# Nanobody design against 3-dehydroquinate dehydratase

The target was 3-dehydroquinate dehydratase from Acaryochloris marina.

Target sequence: MSRPSILVLHGPNLNLLGQREPGIYGSVTLEKINQQLLSLAESLKCNIEFYQSNHEGNLVDSIQEALGCHNGILINAAAYTHTSVAIRDALAAVAIPAVEVHLSNIYRREDFRHHSFIAPIVIGQISGFGAQSYSLGLQALIHHLQTQT

Starting nanobody, numbered sequentially rather than by an antibody scheme: EVQLVESGGGLVQPGGSLRLSCAASGFTISSYVMAWFRQAPGKEREGVSGILSSVDITYYADSVKGRFTISSDNAKNTVYLQMNSLRPEDTAVYYCARTDPNVIGSFRPKYYDYWGKGTLVTVSS

Predicted complex (target, then binder):
């Protein structure tokens, strides 16, 4: 099998995109983001799987289950970005290359959003480009995986 | 009551085609991810294809890409699997399954909350 497998994780409240805070996130839905990423994954010759949860433990479990199954993780941990040692430790433990993404520029928001527990253990971060943050993050992740062969 | 009923299985020669149907009742298929799985004798259940018809998302296992096509008729609340260029390795019981749209692209059976009883496809030379 030659196609890399990517797990995309969406954290809490991202299932409500398009209904809340349209001034911050616009009207794009999570389904549309996933549709765009699936189309991009075909052009990048990778397989892709999506999971959204509001529950920290479910995100941790999904990260652990990626071991032996996925080659890369694209994660928007949403609020848990700023609070979760558990997600950070799970990402570190599986040691699967990961890219952190955000729809908004987190440094233009409240001070408590300026720190990421995820940042020290991911290979890079992309924030502030709306849905395009995910697309750019997927491209960066696939490039990384290809240069490590 | 949620029910999934598969049909269209049968015996076919290698290189042939078959179309499976999954009629759903008790829910609207466009609100969920619908998927096909298969299980050959002595093997674990494996994913084949999935669809989220509300946004036209489809995905396929690598072993069936280019040969199988998943589709839906939302007015009939039915999912289809068109299987072309069939091989003996495609011989299995085929199951229809449902999961919440927060899971897309996964073939892990644990995410699927309802399953049909299956329809047998035999590809024999």
């Amino acid at each position: 099998m030659s196609r890399p497998s990517i797990l995309v994780l969406h954290g809490p409240n991202l299932n409500l995109l398009g209904q809340r805070e349209p001034g911050i996130y616009g009207s794009v839905t999570l389904e549309k983001i996933n549709q765009q990423l699936l189309s991009l994954a075909e052009s990048l010759k990778c397989n892709i799987e999506f999971y959204q949860s509001n529950h920290e433990g479910n995100l941790v479990d999904s990260i652990q289950e990626a071991l032996g199954c996925h080659n890369g993780i694209l994660i928007n941990a949403a609020a848990y970005t700023h609070t979760s040692v558990a997600i950070r430790d799970a990402l570190a433990a599986v040691a699967i290359p990961a890219v952190e993404v955000h729809l908004s520029n987190i440094y233009r928001r409240e001070d408590f959003r300026h720190h990421s527990f995820i940042a020290p253990i991911v290979i890079g971060q992309i924030s502030g480009f709306g849905a395009q943050s995910y697309s750019l993050g997927l491209q960066a992740l696939i490039h990384h995986l290809q240069t490590q062969t | 009551e949620v029910q999934l009923v598969e049909s269209g299985g049968g015996l076919v020669q290698p290189g042939g085609s078959l179309r499976l149907s999954c009629a759903a009742s008790g829910f609207t298929i466009s609100s969920y991810v619908m998927a096909w799985f298969r299980q050959a004798p002595g093997k674990e259940r494996e994913g084949v294809s999935g669809i989220l018809s509300s946004v036209d998302i489809t995905y396929y296992a690598d072993s069936v890409k280019g040969r199988f096509t998943i589709s839906s008729d939302n007015a009939k609340n039915t999912v289809y699997l068109q299987m072309n260029s069939l091989r003996p390795e495609d011989t299995a019981v085929y199951y229809c399954a449902r999961t919440d749209p927060n899971v897309i692209g996964s073939f892990r059976p644990k995410y699927y909350d309802y399953w049909g009883k299956g329809t047998l496809v035999t590809v024999s030379s």

All complexes described here were computer models, and all binding outcomes were predicted from them rather than measured.

## 1. Ile57Tyr/Arg108Tyr

The binder's Ile57, in CDR2, rested against the target's helical residues Gln35 and Leu38. Arg108, in CDR3, formed a salt bridge with target Glu65 and a hydrogen bond with His70. With tyrosine at both positions, predicted affinity was far lower than for the starting design, which remained the current lead.

The candidate could not be placed reliably on the target. Losing the positive charge beside Glu65 was a plausible cause, as was the added bulk at 57.

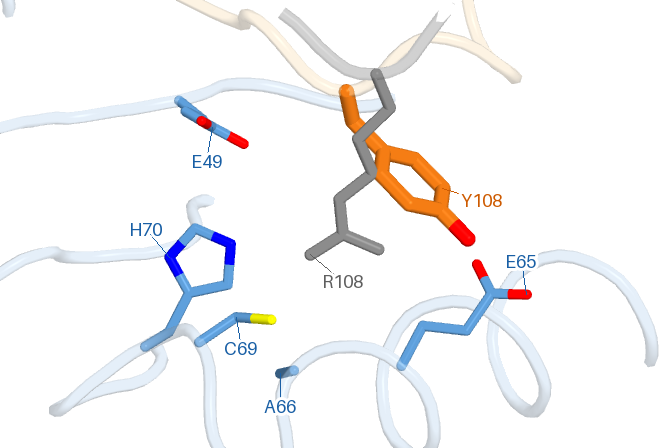
Arg108Tyr near target Glu65 and His70, with the old side chain gray, the new one orange and target residues blue. These views use one predicted model apiece and draw its polar contacts as dashes; some don't hold up in repeat predictions, and the text doesn't count them.

## 2. Ile57Leu/Ile104Tyr

Alongside a swap at Ile57, this candidate altered CDR3 Ile104, which touched target Asn34 and Phe50 and made a backbone-to-backbone hydrogen bond with the latter. Predicted affinity came out much lower.

Tyr104 kept the Phe50 contacts but lost Asn34, while Leu57 reached only Gln35. The salt bridge from framework Asp62 to target Arg3 also disappeared. Both new side chains may have fitted the helix less closely.

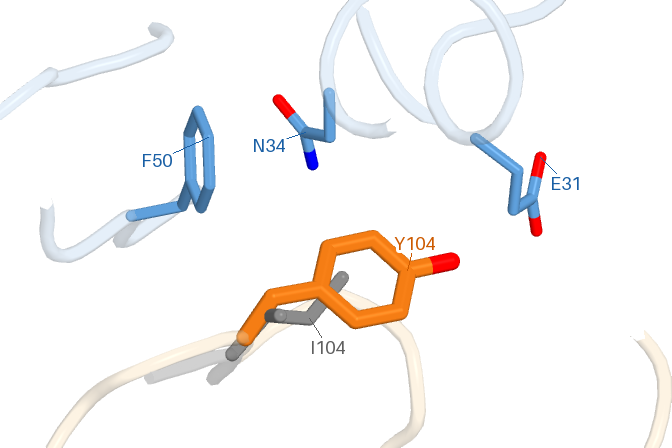
Ile104Tyr beside target Asn34 and Phe50.

## 3. Ile104Thr/Ser106Phe

Here Ile104 became smaller and more polar, and CDR3 Ser106, which hydrogen-bonded to target Glu49, became aromatic. The pair gave far lower predicted affinity.

Thr104 held Phe50 but not Asn34, and binder Ile57 slipped off Leu38. Phe106 lay against target Leu7 and Glu49 but had no hydroxyl to offer the carboxylate. A new hydrogen bond from binder Tyr111 to Glu65 apparently could not compensate.

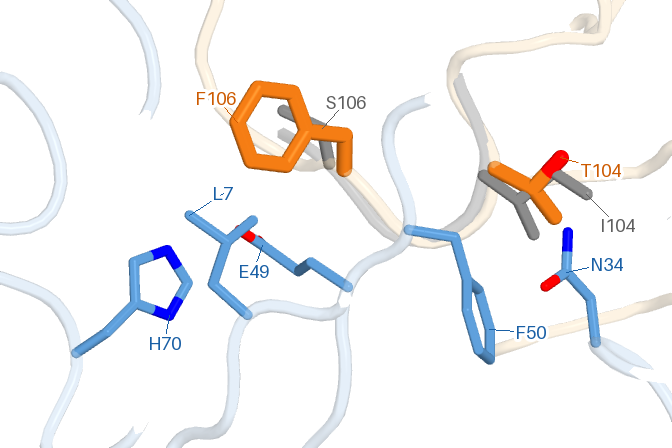
Ile104Thr/Ser106Phe with target Leu7, Asn34, Glu49 and Phe50.

## 4. Leu52Asn/Ile57Thr

Both swaps made CDR2 more polar. Leu52 only grazed target Glu31, whereas Ile57 leaned on Gln35 and Leu38. Predicted affinity was again much lower than that of the current lead.

No dependable binding arrangement emerged. The loop may have needed its nonpolar side chains to cover the helix or to hold its own shape.

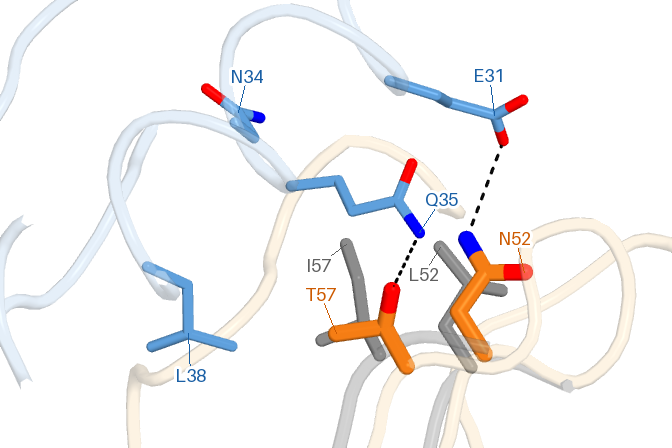
Leu52Asn/Ile57Thr facing target Glu31, Gln35 and Leu38.

## 5. Ile57Leu/Gly105Tyr

CDR3 Gly105 made only glancing contact with target Ile48 and Glu49. Replacing it with tyrosine, together with leucine for the helix-facing Ile57, left predicted affinity far lower.

The model failed to settle on a trustworthy complex. A large ring could have crowded the space beside the target strand, although the swap at 57 might equally have contributed.

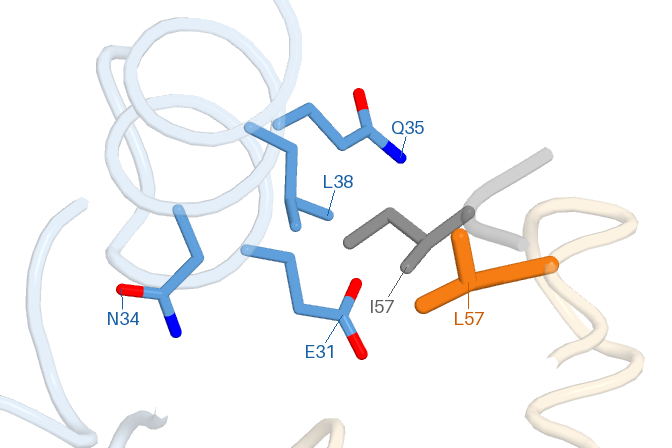
Ile57Leu beside target Gln35 and Leu38.

## 6. Gly105Arg/Arg108Tyr

This candidate added an arginine at the lightly engaged Gly105 and removed the one that bound target Glu65 and His70. Much lower predicted affinity resulted.

Arg105 reached target Leu38 and formed a salt bridge with Glu42, while Tyr108 touched Glu65 without any charge pairing. Despite some gains elsewhere, binder Val55 lost its backbone hydrogen bond to Gln35, and Asp62 lost its links to Arg3 and Asn47. The new salt bridge seemed a poor exchange for the established polar contacts.

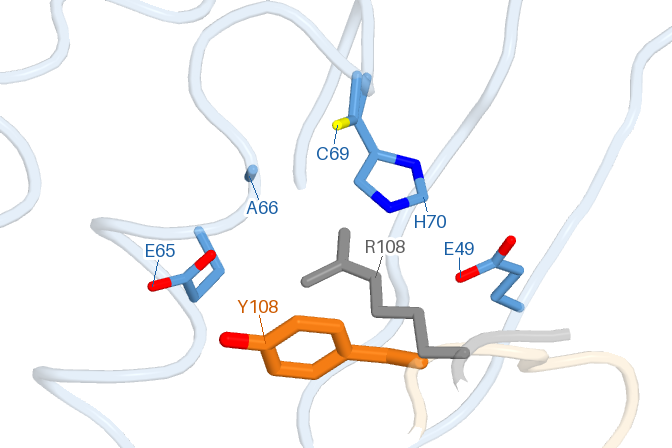
Arg108Tyr near target Glu49, Glu65 and His70.

## 7. Ile104Leu/Gly105Ala

Ile104, against target Asn34 and Phe50, was exchanged for its isomer, and Gly105, skimming Ile48 and Glu49, gained a methyl group. Predicted affinity was higher, and this candidate became the current lead.

Leu104 preserved the contacts of isoleucine, including the backbone hydrogen bond, and Ala105 now nestled against Phe50. The methyl group may have filled a small gap and stiffened the loop, though the two swaps could not be credited separately. The gain came despite loss of the salt bridge between binder Asp62 and target Arg3.

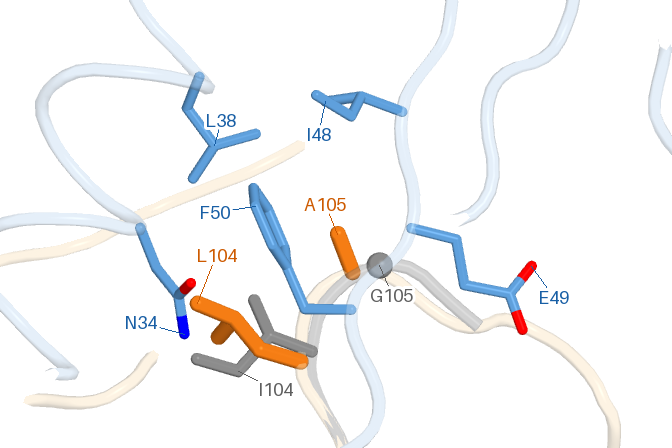
Ile104Leu/Gly105Ala with target Asn34, Ile48, Glu49 and Phe50.

## 8. Ile57Leu/Leu104Tyr

In the current lead, Ile57 touched target Gln35, and Leu104 sat against Asn34 and Phe50. Leucine and tyrosine at these respective positions gave far lower predicted affinity.

Leu57 still met Gln35, but binder Val55 lost its hydrogen bond to that residue. Tyr104 kept Phe50 and traded Asn34 for Leu38. As in candidate 2, the ring appeared to suit this site less well than a branched aliphatic chain, but it was again paired with Leu57.

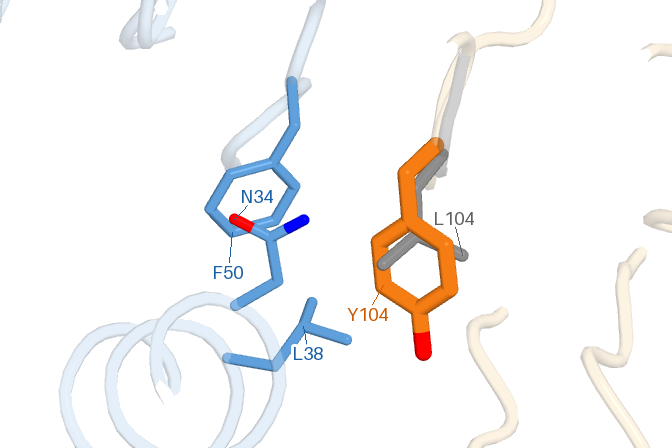
Leu104Tyr among target Asn34, Leu38 and Phe50.

## 9. Pro101Lys/Tyr111Lys

Two CDR3 residues became lysine: Pro101, which had no lasting contact with the target, and Tyr111, which lay against target Tyr51. The predicted affinity of this candidate was higher, so it replaced the current lead.

Lys111 formed a salt bridge with target Glu65, whereas Lys101 found no steady partner. Binder Asp62 regained Arg3, although the hydrogen bonds from Val55 to Gln35 and from Arg108 to His70 were lost. Extra positive charge probably suited this acidic patch, but an indirect effect of removing the proline remained possible.

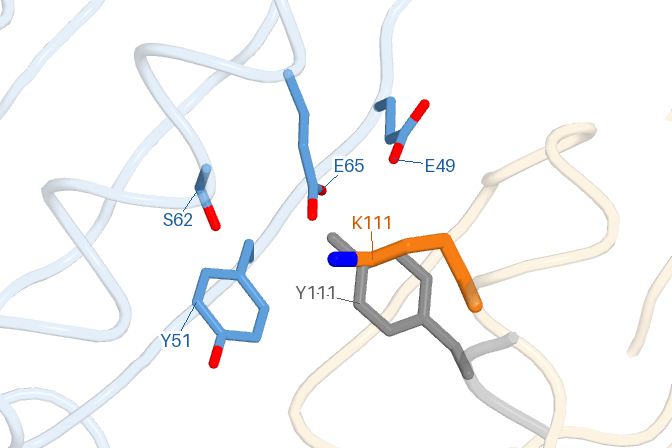
Tyr111Lys near target Tyr51 and Glu65.

## 10. Tyr59Leu/Ala105Ser

CDR2 Tyr59 just brushed target Leu38, and Ala105 abutted Phe50. After both were swapped, predicted affinity was much lower.

Leu59 made firmer contact with Leu38, and Ser105 kept Phe50 while adding a hydrogen bond to the backbone of target Ile48. These contacts did not explain the outcome. Burying a hydroxyl or removing the tyrosine ring may have carried a hidden cost.

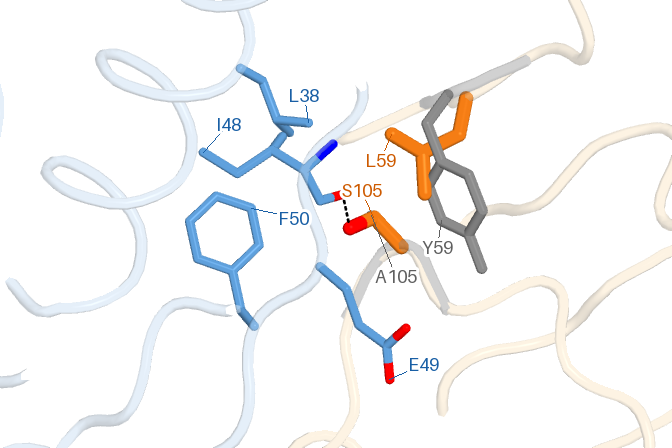
Tyr59Leu/Ala105Ser with target Leu38, Ile48 and Phe50.

## 11. Ala105Pro/Phe107Thr

Ala105, next to target Phe50, was swapped along with CDR3 Phe107, which had no persistent target contact. This combination had far lower predicted affinity.

Its position on the target was too uncertain to interpret. Proline could have distorted the backbone beside the hydrogen bond made by binder Leu104, or Phe107 could have been supporting the loop from within.

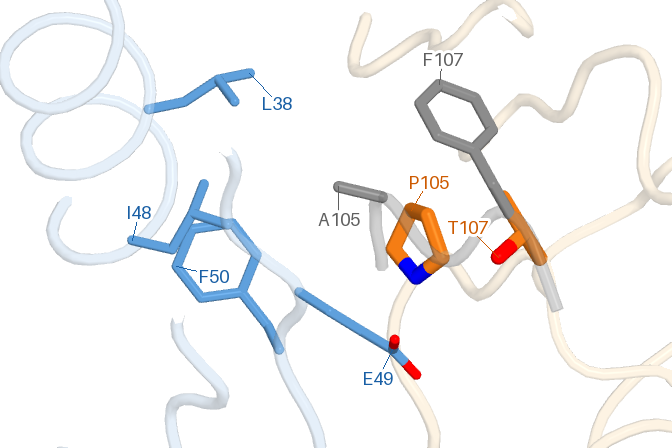
Ala105Pro/Phe107Thr shown with target Ile48, Glu49 and Phe50.

## 12. Leu104Tyr/Ala105Tyr

Leu104 and Ala105 shared target Phe50, with Leu104 also reaching Asn34. When both became tyrosine, predicted affinity was far below that of the current lead.

Tyr104 retained Phe50, and Tyr105 spread across Asn34, Leu38 and Phe50. However, binder Asn102 lost part of its hold on target Gln52, and Arg108 lost its salt bridge to Glu65. The rings probably made room for themselves by displacing the rest of CDR3.

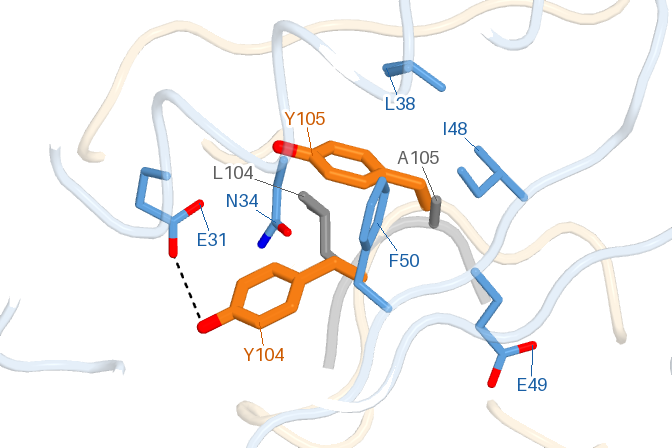
Leu104Tyr/Ala105Tyr beside target Asn34, Leu38 and Phe50.

## 13. Ile57Asn/Ser106Phe

By this stage Ile57 touched target Glu31 and Gln35, and Ser106 still hydrogen-bonded to Glu49. Swapping them for asparagine and phenylalanine brought much lower predicted affinity.

Asn57 met Gln35 and Leu38, and Phe106 bonded to Glu49 through its backbone. CDR2 and the framework picked up contacts, but binder Asn102 lost its hydrogen bonds and packing with target Gln52. This suggested that gains around the edge could not replace the attachment of CDR3 to the strand.

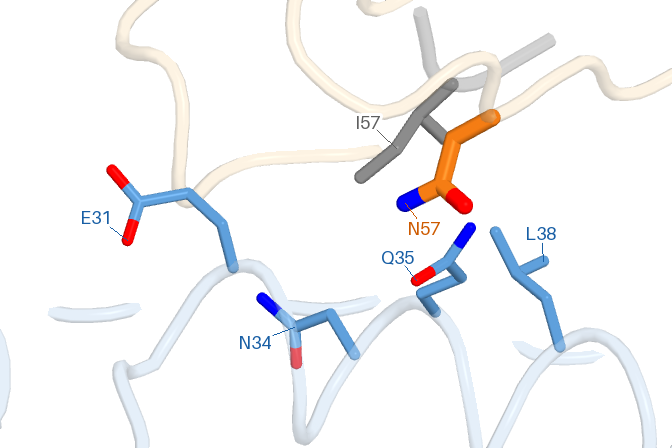
Ile57Asn facing target Glu31, Gln35 and Leu38.

## 14. Asn102Trp/Ser106Lys

CDR3 Asn102 rested on target Gln52 and hydrogen-bonded to its backbone through both main chain and side chain, while Ser106 bonded to Glu49. With tryptophan and lysine in their places, predicted affinity was far lower.

Trp102 also reached target Asn15, Leu30 and Glu31 but kept only the main-chain bond to Gln52. Lys106 touched Glu49 without forming a salt bridge. Binder Lys101 paired with Glu31, yet Leu104 lost Asn34 and Ala105 lost Phe50. Short polar side chains seemed to seat the loop better than large ones.

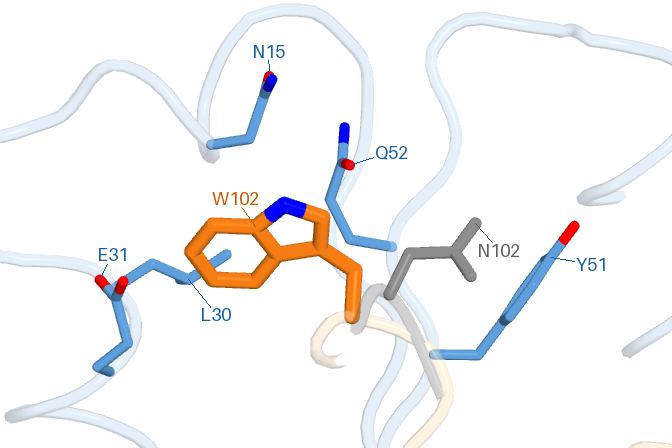
Asn102Trp among target Asn15, Leu30, Glu31 and Gln52.

## 15. Ser106Asp/Arg108Glu

Ser106 hydrogen-bonded to target Glu49, and Arg108 now formed salt bridges with Glu49 and Glu65 while touching Cys69. Making both binder residues acidic gave much lower predicted affinity, and the current lead was retained.

No reliable complex was obtained. The likeliest reason was repulsion between the new carboxylates and the target's glutamates.

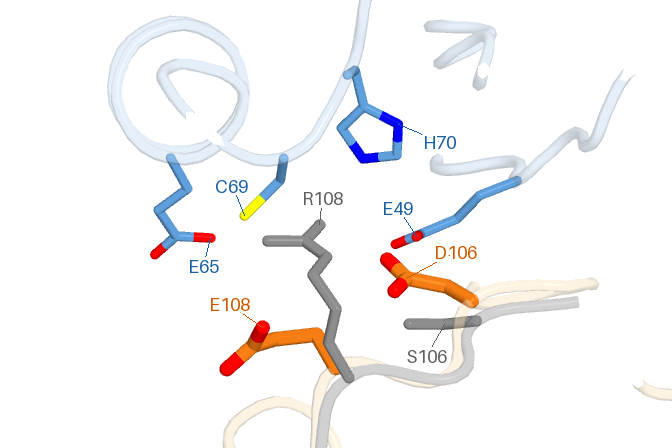
Ser106Asp/Arg108Glu laid onto the earlier design's pose, near target Glu49, Glu65 and Cys69.

## The final design and what the target favored

Candidate 9 was the best overall, carrying Pro101Lys/Ile104Leu/Gly105Ala/Tyr111Lys. Its interface was modeled with confidence, and its predicted affinity was far higher than that of the starting nanobody.

Final sequence: EVQLVESGGGLVQPGGSLRLSCAASGFTISSYVMAWFRQAPGKEREGVSGILSSVDITYYADSVKGRFTISSDNAKNTVYLQMNSLRPEDTAVYYCARTDKNVLASFRPKKYDYWGKGTLVTVSS

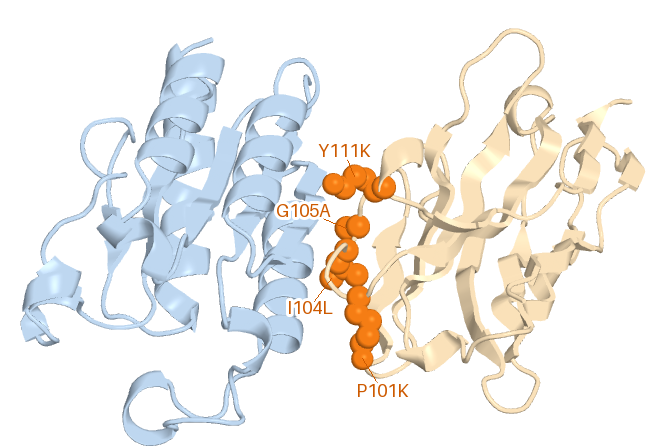
The final complex, with the target pale blue, the binder pale orange and side chains that differ from the start as orange spheres.

Because swaps always came in pairs, preferences at single positions remained inferences. The predictions favored a CDR3 lying along the target strand from Glu49 to Gln52, held by backbone hydrogen bonds from binder positions 102 and 104. Short polar side chains suited 102 and 106, with asparagine bonding to Gln52 and serine to Glu49. Between them, Val103 covered target Tyr51, while a branched aliphatic residue at 104 and a small nonpolar one at 105 fitted against Phe50.

Positive side chains were favored at binder positions 108 and 111, facing target Glu49 and Glu65. In CDR2, Val55 and Ile57 covered the helix at Glu31 and Gln35, and no candidate that replaced Ile57 improved. Framework Asp62 and Lys65 paired with target Arg3 and Glu42.

The predictions argued against aromatic bulk at binder positions 102 and 104 to 106, loss of the charge at 108, and acidic residues facing the target's glutamates. Added contacts did not pay when they came with a looser hold on the strand.